The starting design is a nanobody that sits with all three CDR loops, and a little of its framework, against the strands and loops of an Imm50 family immunity protein from Pseudonocardiaceae.

Target: MSWLDHLALPGPGRRAVDELYSTPPSLAGADLHEVVVSRDSPSVALRFNLAEFADRPRQEWVAAGMNRVQVRLRFDFVEDLVIRGFGFTNDVSIDMDLVDDEKLAVHVHGPTTDITFRCWREPMLSKISAYIHNPNSI

Starting nanobody: DVQLQASGGGSVQAGGSLRLSCVASQNISDFYILGWYRQVPGSQRERVALIKSKSPKYAGSVEGRFTISRDNAKNSIYLQMNNLKPEDSAVYYCRADDFDVYWGQGTQVTVSS

Here is the predicted structure of the unmutated complex.
């Protein structure tokens, strides 16, 4: 079972990943850029670069020299949120495990970053995009 | 461009019922979350009921009294509100999410004791 199987209905986000990747991309080695916490719902959104570039990239991405795929996942009805060690560099793996029929446990972990929470199952992939990351910049 | 049109609000005495409707300009089967929020003047919007692919979730204060549903053929979502209380008085907004979040214009519900 891949993390894609946890996503809400085959919708725009799930279809976009299925079009770009022949097999589900790993959430290991992700580059976490942003954590957004909102009282609405309440929710957590994670914005991060996947470790793997698309093996079926859109033609305009190839023409522009894009080398990173970034996703945004939104989780709702968040409980027990703990954020530790979020900083300038967040090299993480993102794990999702069903706790029961309604809840998902999320663990974002790396050498310095540790984020945990529980939420309503079926998170939303709310954005997928590409851009150029220069290896000499941070 | 997604448009949401909410309707069905009105005035009712405590213990009464109302049914809210929200009609979308696009196919509602394409949205990730559909739902209802409410707002009392001077307060932030609060979640009332949300529905995803499997089952709905409700705010604790409305559990057992309100039922969210959808009709994909009519591009509509509904909120059946039973046993209404004065504290349910608010403007009710429908919401739909895909990559973006879309809000309806709201419909007023007023419950008198």
């Amino acid at each position: 079972m891949s993390w894609l199987d946890h996503l809400a209905l085959p919708g725009p986000g799930r279809r976009a990943v299925d079009e770009l990747y022949s097999t589900p991309p790993s959430l290991a080695g992700a580059d976490l850029h942003e954590v957004v916490v909102s009282r609405d719902s309440p929710s957590v959104a994670l914005r991060f670069n996947l470790a793997e570039f698309a093996d079926r990239p859109r033609q305009e991405w190839v023409a522009a020299g894009m080398n990173r795929v970034q996703v945004r996942l939104r989780f709702d009805f968040v409980e027990d949120l703990v954020i530790r060690g979020f900083g300038f560099t967040n090299d993480v793996s993102i794990d999702m495990d069903l706790v029961d029929d309604e809840k998902l446990a999320v663990h974002v972990h790396g050498p310095t970053t540790d984020i945990t929470f529980r939420c309503w199952r079926e998170p939303m992939l709310s954005k997928i995009s590409a851009y150029i990351h220069n290896p000499n910049s941070i | 461009d997604v448009q949401l049109q909410a309707s069905g609000g009105g005035s009712v005495q405590a213990g009464g019922s109302l049914r809210l409707s929200c009609v979308a300009s696009q196919n509602i089967s394409d949205f990730y979350i559909l739902g209802w929020y409410r707002q009392v003047p001077g307060s932030q919007r609060e979640r009332v009921a949300l529905i995803k692919s499997k089952s709905p979730k409700y705010a604790g204060s409305v559990e057992g009294r309100f039922t969210i549903s959808r009709d994909n053929a009519k591009n509509s979502i509904y909120l059946q509100m039973n046993n209404l209380k004065p504290e349910d008085s608010a403007v009710y907004y429908c919401r739909a999410d895909d990559f973006d979040v879309y809000w309806g214009q709201g419909t007023q519900v007023t419950v008198s004791s």

The binder's CDR2 covers target Phe77 and Trp120, while CDR1 touches target Ala8 and Met124. In CDR3, Asp97 forms a salt bridge with target Arg74. Every structure and binding outcome here is computed, and none is measured. Each step mutates the template, meaning the best design so far.

## Step 1: Two CDR2 serines

Should we expect Ser53Leu + Ser55Thr to leave binding intact, or change it?

Prediction: Change it, for the worse. Binder Ser53 touches target Leu9 and hydrogen-bonds to Glu122, while Ser55 grazes target Trp120. Leucine cannot make that side-chain bond, but the variant has no reliable pose to show which mutation matters.

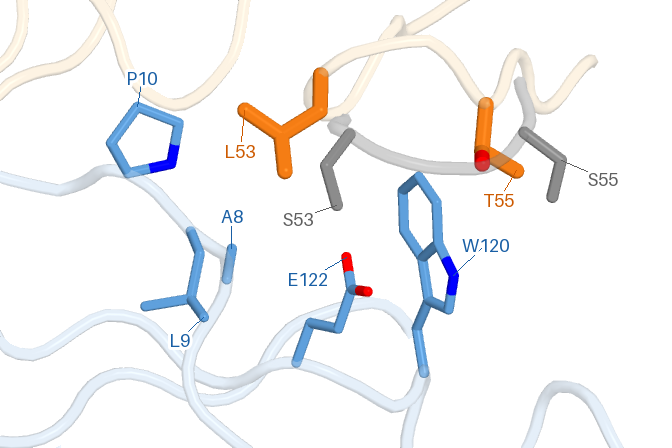
Ser53Leu + Ser55Thr near target Leu9, Trp120 and Glu122, with old side chains gray, new ones orange and target residues blue. These views use one predicted model apiece and draw its polar contacts as dashes; the text follows the consensus of the predictions, so the two can differ.

## Step 2: Positions 57 and 99

Might Lys57Phe + Phe99Trp be expected to bind more poorly?

Prediction: Yes, poorer binding is expected. Binder Lys57 pairs with target Glu102, and Phe99 rests against target residues including Pro12 and Ser126. No dependable pose emerges; lost charge or added bulk could be responsible.

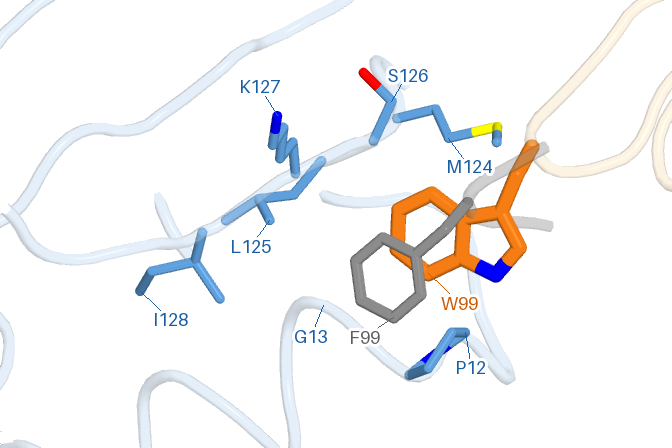
Phe99Trp beside target Pro12, Gly13, Leu125 and Ser126.

## Step 3: Positions 31 and 56

Is Phe31Tyr + Pro56Ala predicted to be the better binder?

Prediction: Yes, better, and it becomes the template. Binder Phe31 has no stable contact, whereas Tyr31 meets target Gly11, Pro12 and Met124. The pose shifts, bringing binder Ile33 onto target Asp76 and Met124 as binder Tyr32 lets go. Ala56 makes no lasting contact, though removing proline may help the loop adjust.

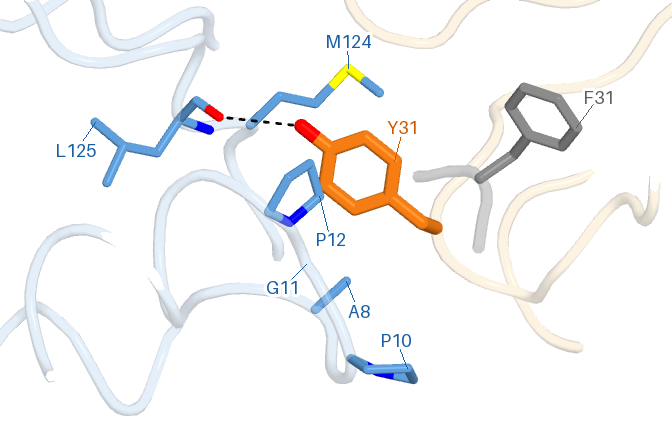
Phe31Tyr beside target Gly11, Pro12 and Met124.

## Step 4: Positions 29 and 99

Should Ser29Thr + Phe99Asp leave binding intact, or change it?

Prediction: Change it, greatly for the better, and both mutations carry forward. In the shifted pose, binder Phe99 lies against target Arg72 and Arg74. Aspartate forms salt bridges with both and a hydrogen bond to target Ser126, a plausible match for this positive patch. Binder Thr29 also gains contact with target Pro10, so credit may be shared.

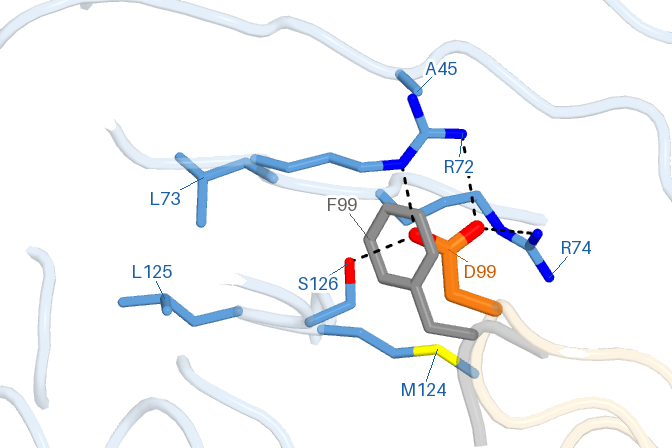
Phe99Asp beside target Arg72, Arg74 and Ser126.

## Step 5: Positions 51 and 99

Might Ile51Thr + Asp99Asn bind more poorly?

Prediction: Yes, far poorer binding is expected. Binder position 51 only brushes target Phe77 either way. Asparagine hydrogen-bonds to target Arg72 but loses the salt bridges, and binder Thr29 leaves target Pro10. Asparagine is about the size of aspartate, so the missing charge is the likelier cause.

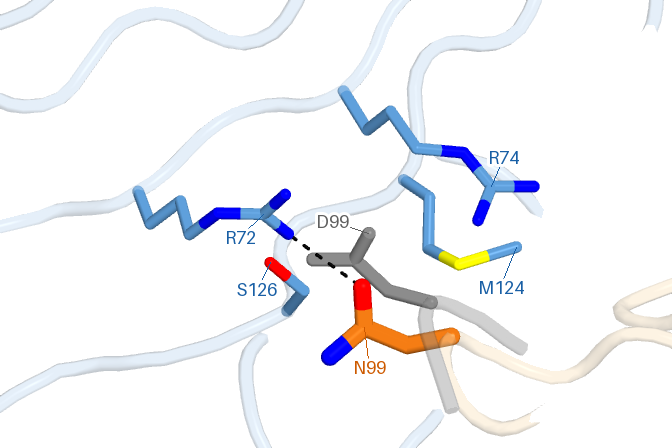
Asp99Asn beside target Arg72, Arg74 and Ser126.

## Step 6: A ring at 52

Is Lys52Tyr predicted to be the better binder?

Prediction: No, far worse. Binder Lys52 lies against target Phe77 and Trp120. A ring might seem a natural partner for them, yet tyrosine yields no trustworthy pose. The site may need lysine's flexibility or charge.

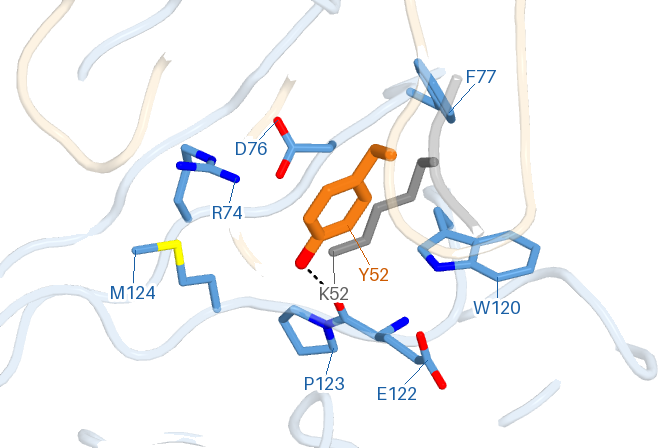
Lys52Tyr among target Asp76, Phe77, Trp120 and Glu122.

## Step 7: Tryptophan at 97

Should we expect Asp97Trp to preserve binding, or change it?

Prediction: Change it, much for the worse. A bulky neutral ring cannot reproduce the salt bridge from binder Asp97 to target Arg74, which may be why no convincing pose is found.

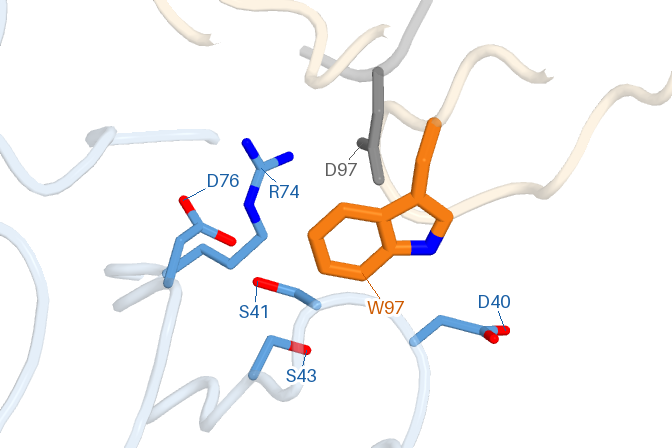
Asp97Trp near target Asp40, Arg74 and Asp76.

## Step 8: Tryptophan at 31

Might Tyr31Trp be expected to bind more poorly?

Prediction: Yes, it should bind worse. Binder Tyr31 now touches target Ala8, Gly11 and Met124; tryptophan meets just Gly11 and Pro12. A hydrogen bond from binder Tyr37 to target Asp40 also disappears, suggesting that the larger ring disturbs the wider fit.

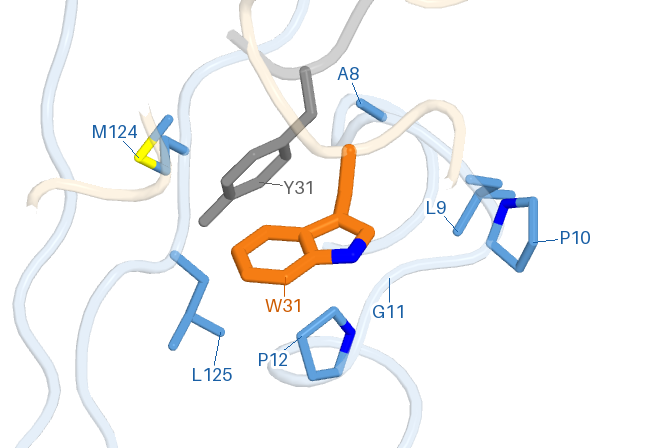
Tyr31Trp beside target Ala8, Gly11, Pro12 and Met124.

## Step 9: Isoleucine at 52

Is Lys52Ile predicted to improve on the template?

Prediction: No, it is far worse. Isoleucine still touches target Phe77 and Trp120, but the pose shifts. Binder Tyr32 gains contacts, while Thr29 and Tyr31 lose theirs with target Ala8, Pro10 and Gly11. Hydrophobic contact at 52 seems insufficient to hold the arrangement.

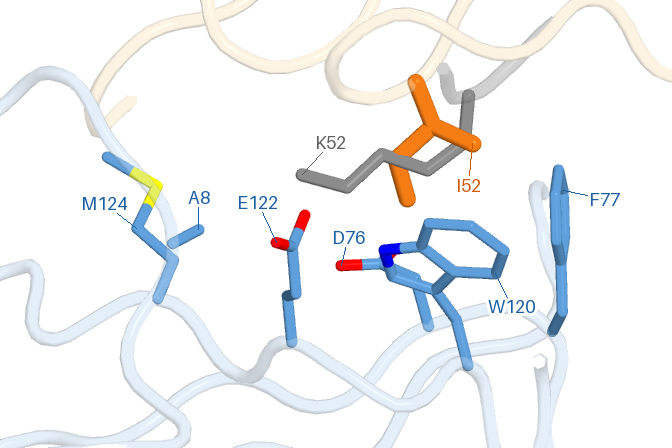
Lys52Ile beside target Phe77, Trp120 and Glu122.

## Step 10: A hydroxyl and a charge

Should Tyr31Phe + Asp99Asn leave binding intact, or change it?

Prediction: Change it, for the worse. Binder Phe31 has no stable contact, and Asn99 keeps target Ser126 but loses Arg72 and Arg74. The nanobody shifts, and new contacts from its Tyr32, Arg47 and Leu50 apparently fail to compensate.

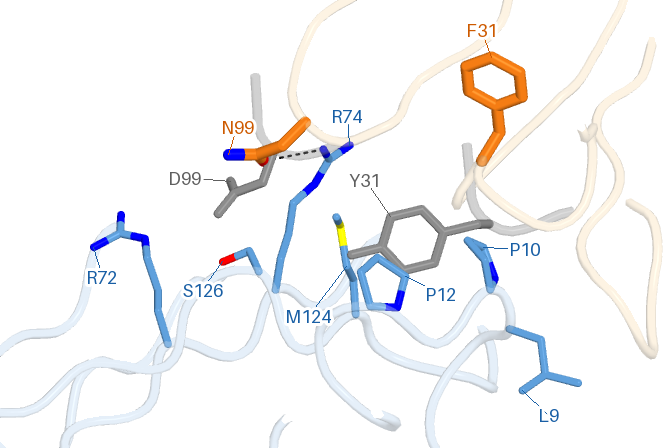
Tyr31Phe + Asp99Asn near target Pro10, Arg72, Arg74 and Met124.

## Step 11: Methionine at 57

Might Lys57Met bind more poorly?

Prediction: Yes, poorer binding is expected. Both side chains touch target Phe77, and lysine's original salt bridge is already absent in this template. Methionine removes a charge, but the contacts do not explain the result.

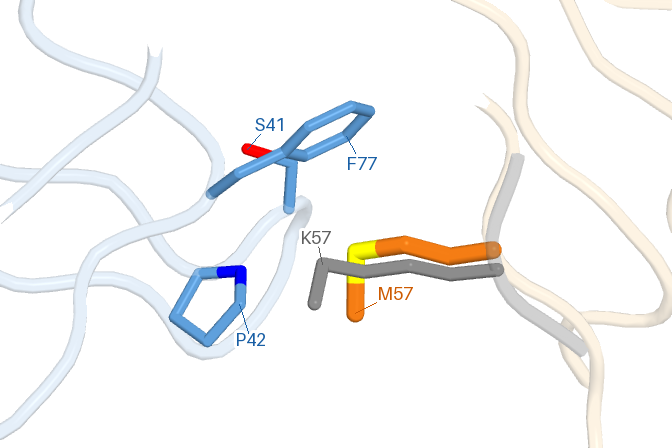
Lys57Met near target Ser41, Pro42 and Phe77.

## Step 12: Two CDR3 aspartates

Is Asp97Thr + Asp99Gly predicted to be the better binder?

Prediction: No, far worse. The mutations remove the acids that pair with target Arg72 and Arg74, and no reliable pose remains. Lost charge pairing is a likely reason, though glycine may also loosen the loop.

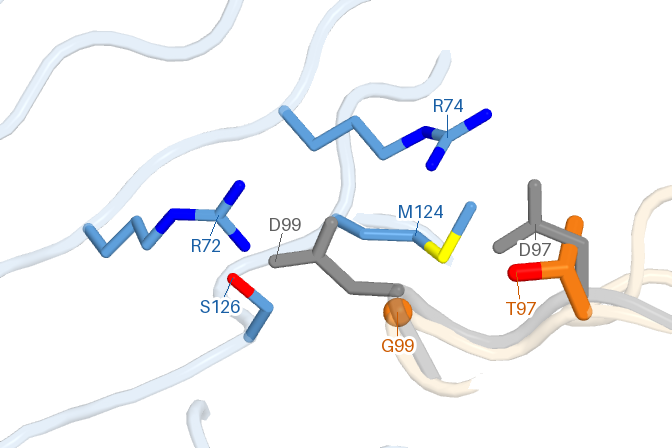
Asp97Thr + Asp99Gly near target Arg72, Arg74 and Ser126.

## Step 13: Positions 50 and 53

Should we expect Leu50Phe + Ser53Met to preserve binding, or change it?

Prediction: Change it, much for the worse. Binder position 50 keeps target Phe77 but loses Ser41, and position 53 moves from target Trp120 to Ala8 and Leu9. Despite new hydrogen bonds elsewhere, CDR1 loses contacts with target Ala8 and Pro10, perhaps through crowding.

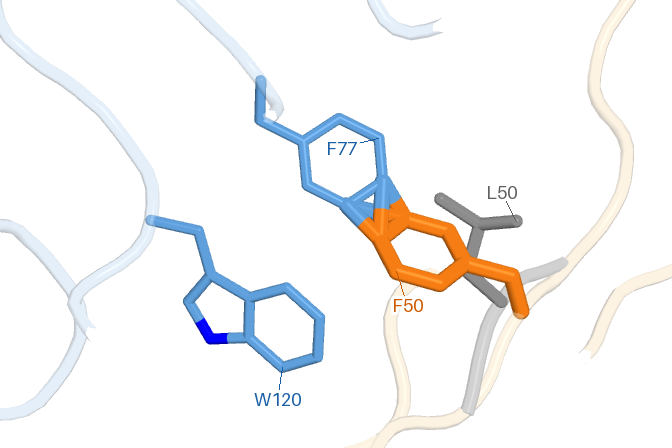
Leu50Phe beside target Phe77 and Trp120, with the old binder laid onto the new pose.

## Step 14: Arginine at 55

Might Ser55Arg be expected to bind more poorly?

Prediction: No; it should bind better, and it becomes the template. Arginine keeps serine's contact with target Trp120 and reaches Glu102, forming a salt bridge and a hydrogen bond to its backbone. Length and positive charge both appear useful here. Elsewhere, binder Tyr31 gains a hydrogen bond to the backbone of target Leu125, while binder Ser53 leaves Trp120.

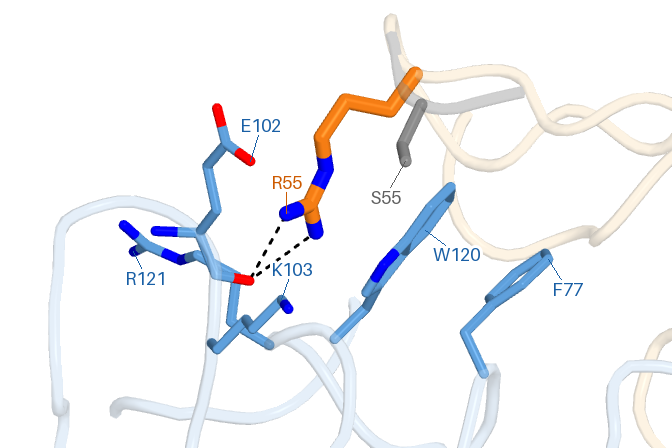
Ser55Arg beside target Glu102, Lys103 and Trp120.

## Step 15: Two phenylalanines

Is Tyr31Phe + Asp99Phe predicted to be the better binder?

Prediction: No, far worse. The pose shifts, and binder Phe31 loses tyrosine's packing and hydrogen bond. Phe99 touches target Arg72 and Ser126 but cannot form salt bridges. Both positions seem to benefit from polar groups, though their effects are not separated here.

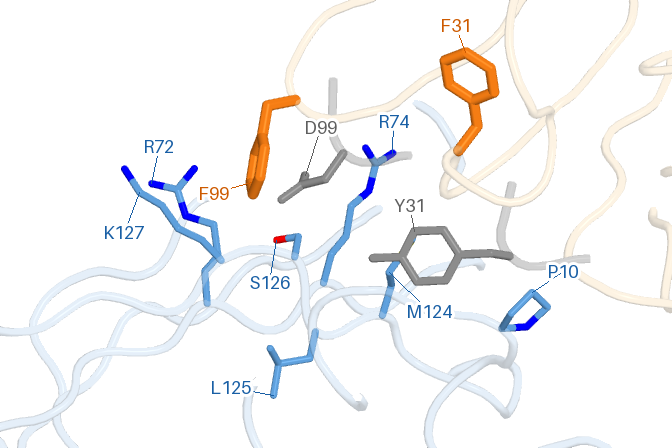
Tyr31Phe + Asp99Phe near target Pro10, Arg72, Arg74 and Leu125.

## Step 16: Leucine at 52

Should Lys52Leu leave binding intact, or change it?

Prediction: Change it, greatly for the worse. Leucine retains contact with target Phe77, Trp120 and Glu122 but loses lysine's hydrogen bond to the Glu122 backbone. CDR1 again slips from target Ala8 and Pro10. Together with tyrosine and isoleucine, this suggests that lysine's long chain and charged tip matter.

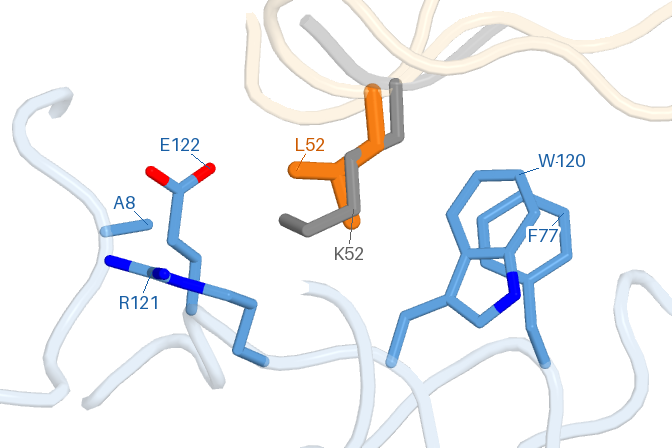
Lys52Leu beside target Phe77, Trp120 and Glu122.

## What this target wants

The best design comes from step 14 and is predicted to bind far better than the start, with a confidently modelled interface. It carries Ser29Thr + Phe31Tyr + Ser55Arg + Pro56Ala + Phe99Asp.

Final nanobody: DVQLQASGGGSVQAGGSLRLSCVASQNITDYYILGWYRQVPGSQRERVALIKSKRAKYAGSVEGRFTISRDNAKNSIYLQMNNLKPEDSAVYYCRADDDDVYWGQGTQVTVSS

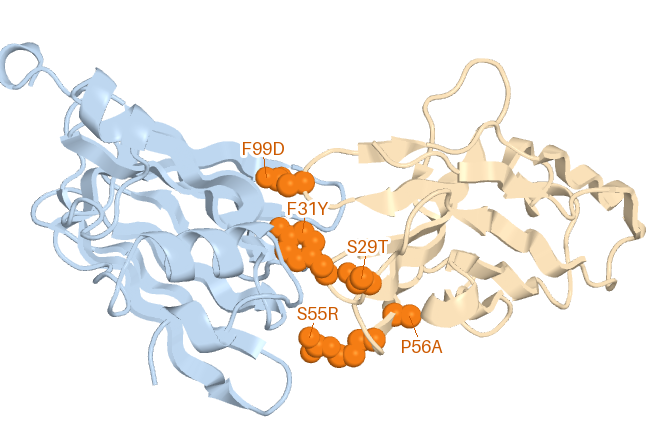
The final complex, with the target pale blue, the binder pale orange and side chains that differ from the start as orange spheres.

The predictions favor small acidic side chains at binder positions 97 and 99, facing target Arg72 and Arg74. In CDR1 they favor tyrosine at 31, packed between the target's Ala8 to Pro12 stretch and Met124, with binder Thr29 alongside. Thr29 and Ala56 each arrive with another mutation, so their own value is unknown.

Around target Phe77 and Trp120, the predictions favor long, positive side chains: binder Lys52, Arg55 and Lys57. Their carbon chains can lie against the rings, leaving Lys52 free to bond with the backbone of target Glu122, and Arg55 with target Glu102.

They argue against neutralizing the CDR3 acids, putting hydrophobic residues at binder positions 52 or 57, swapping Tyr31 for another ring, or enlarging 50 and 53 together. Even beside this target's aromatic residues, the favored side chains often combine packing with a polar interaction.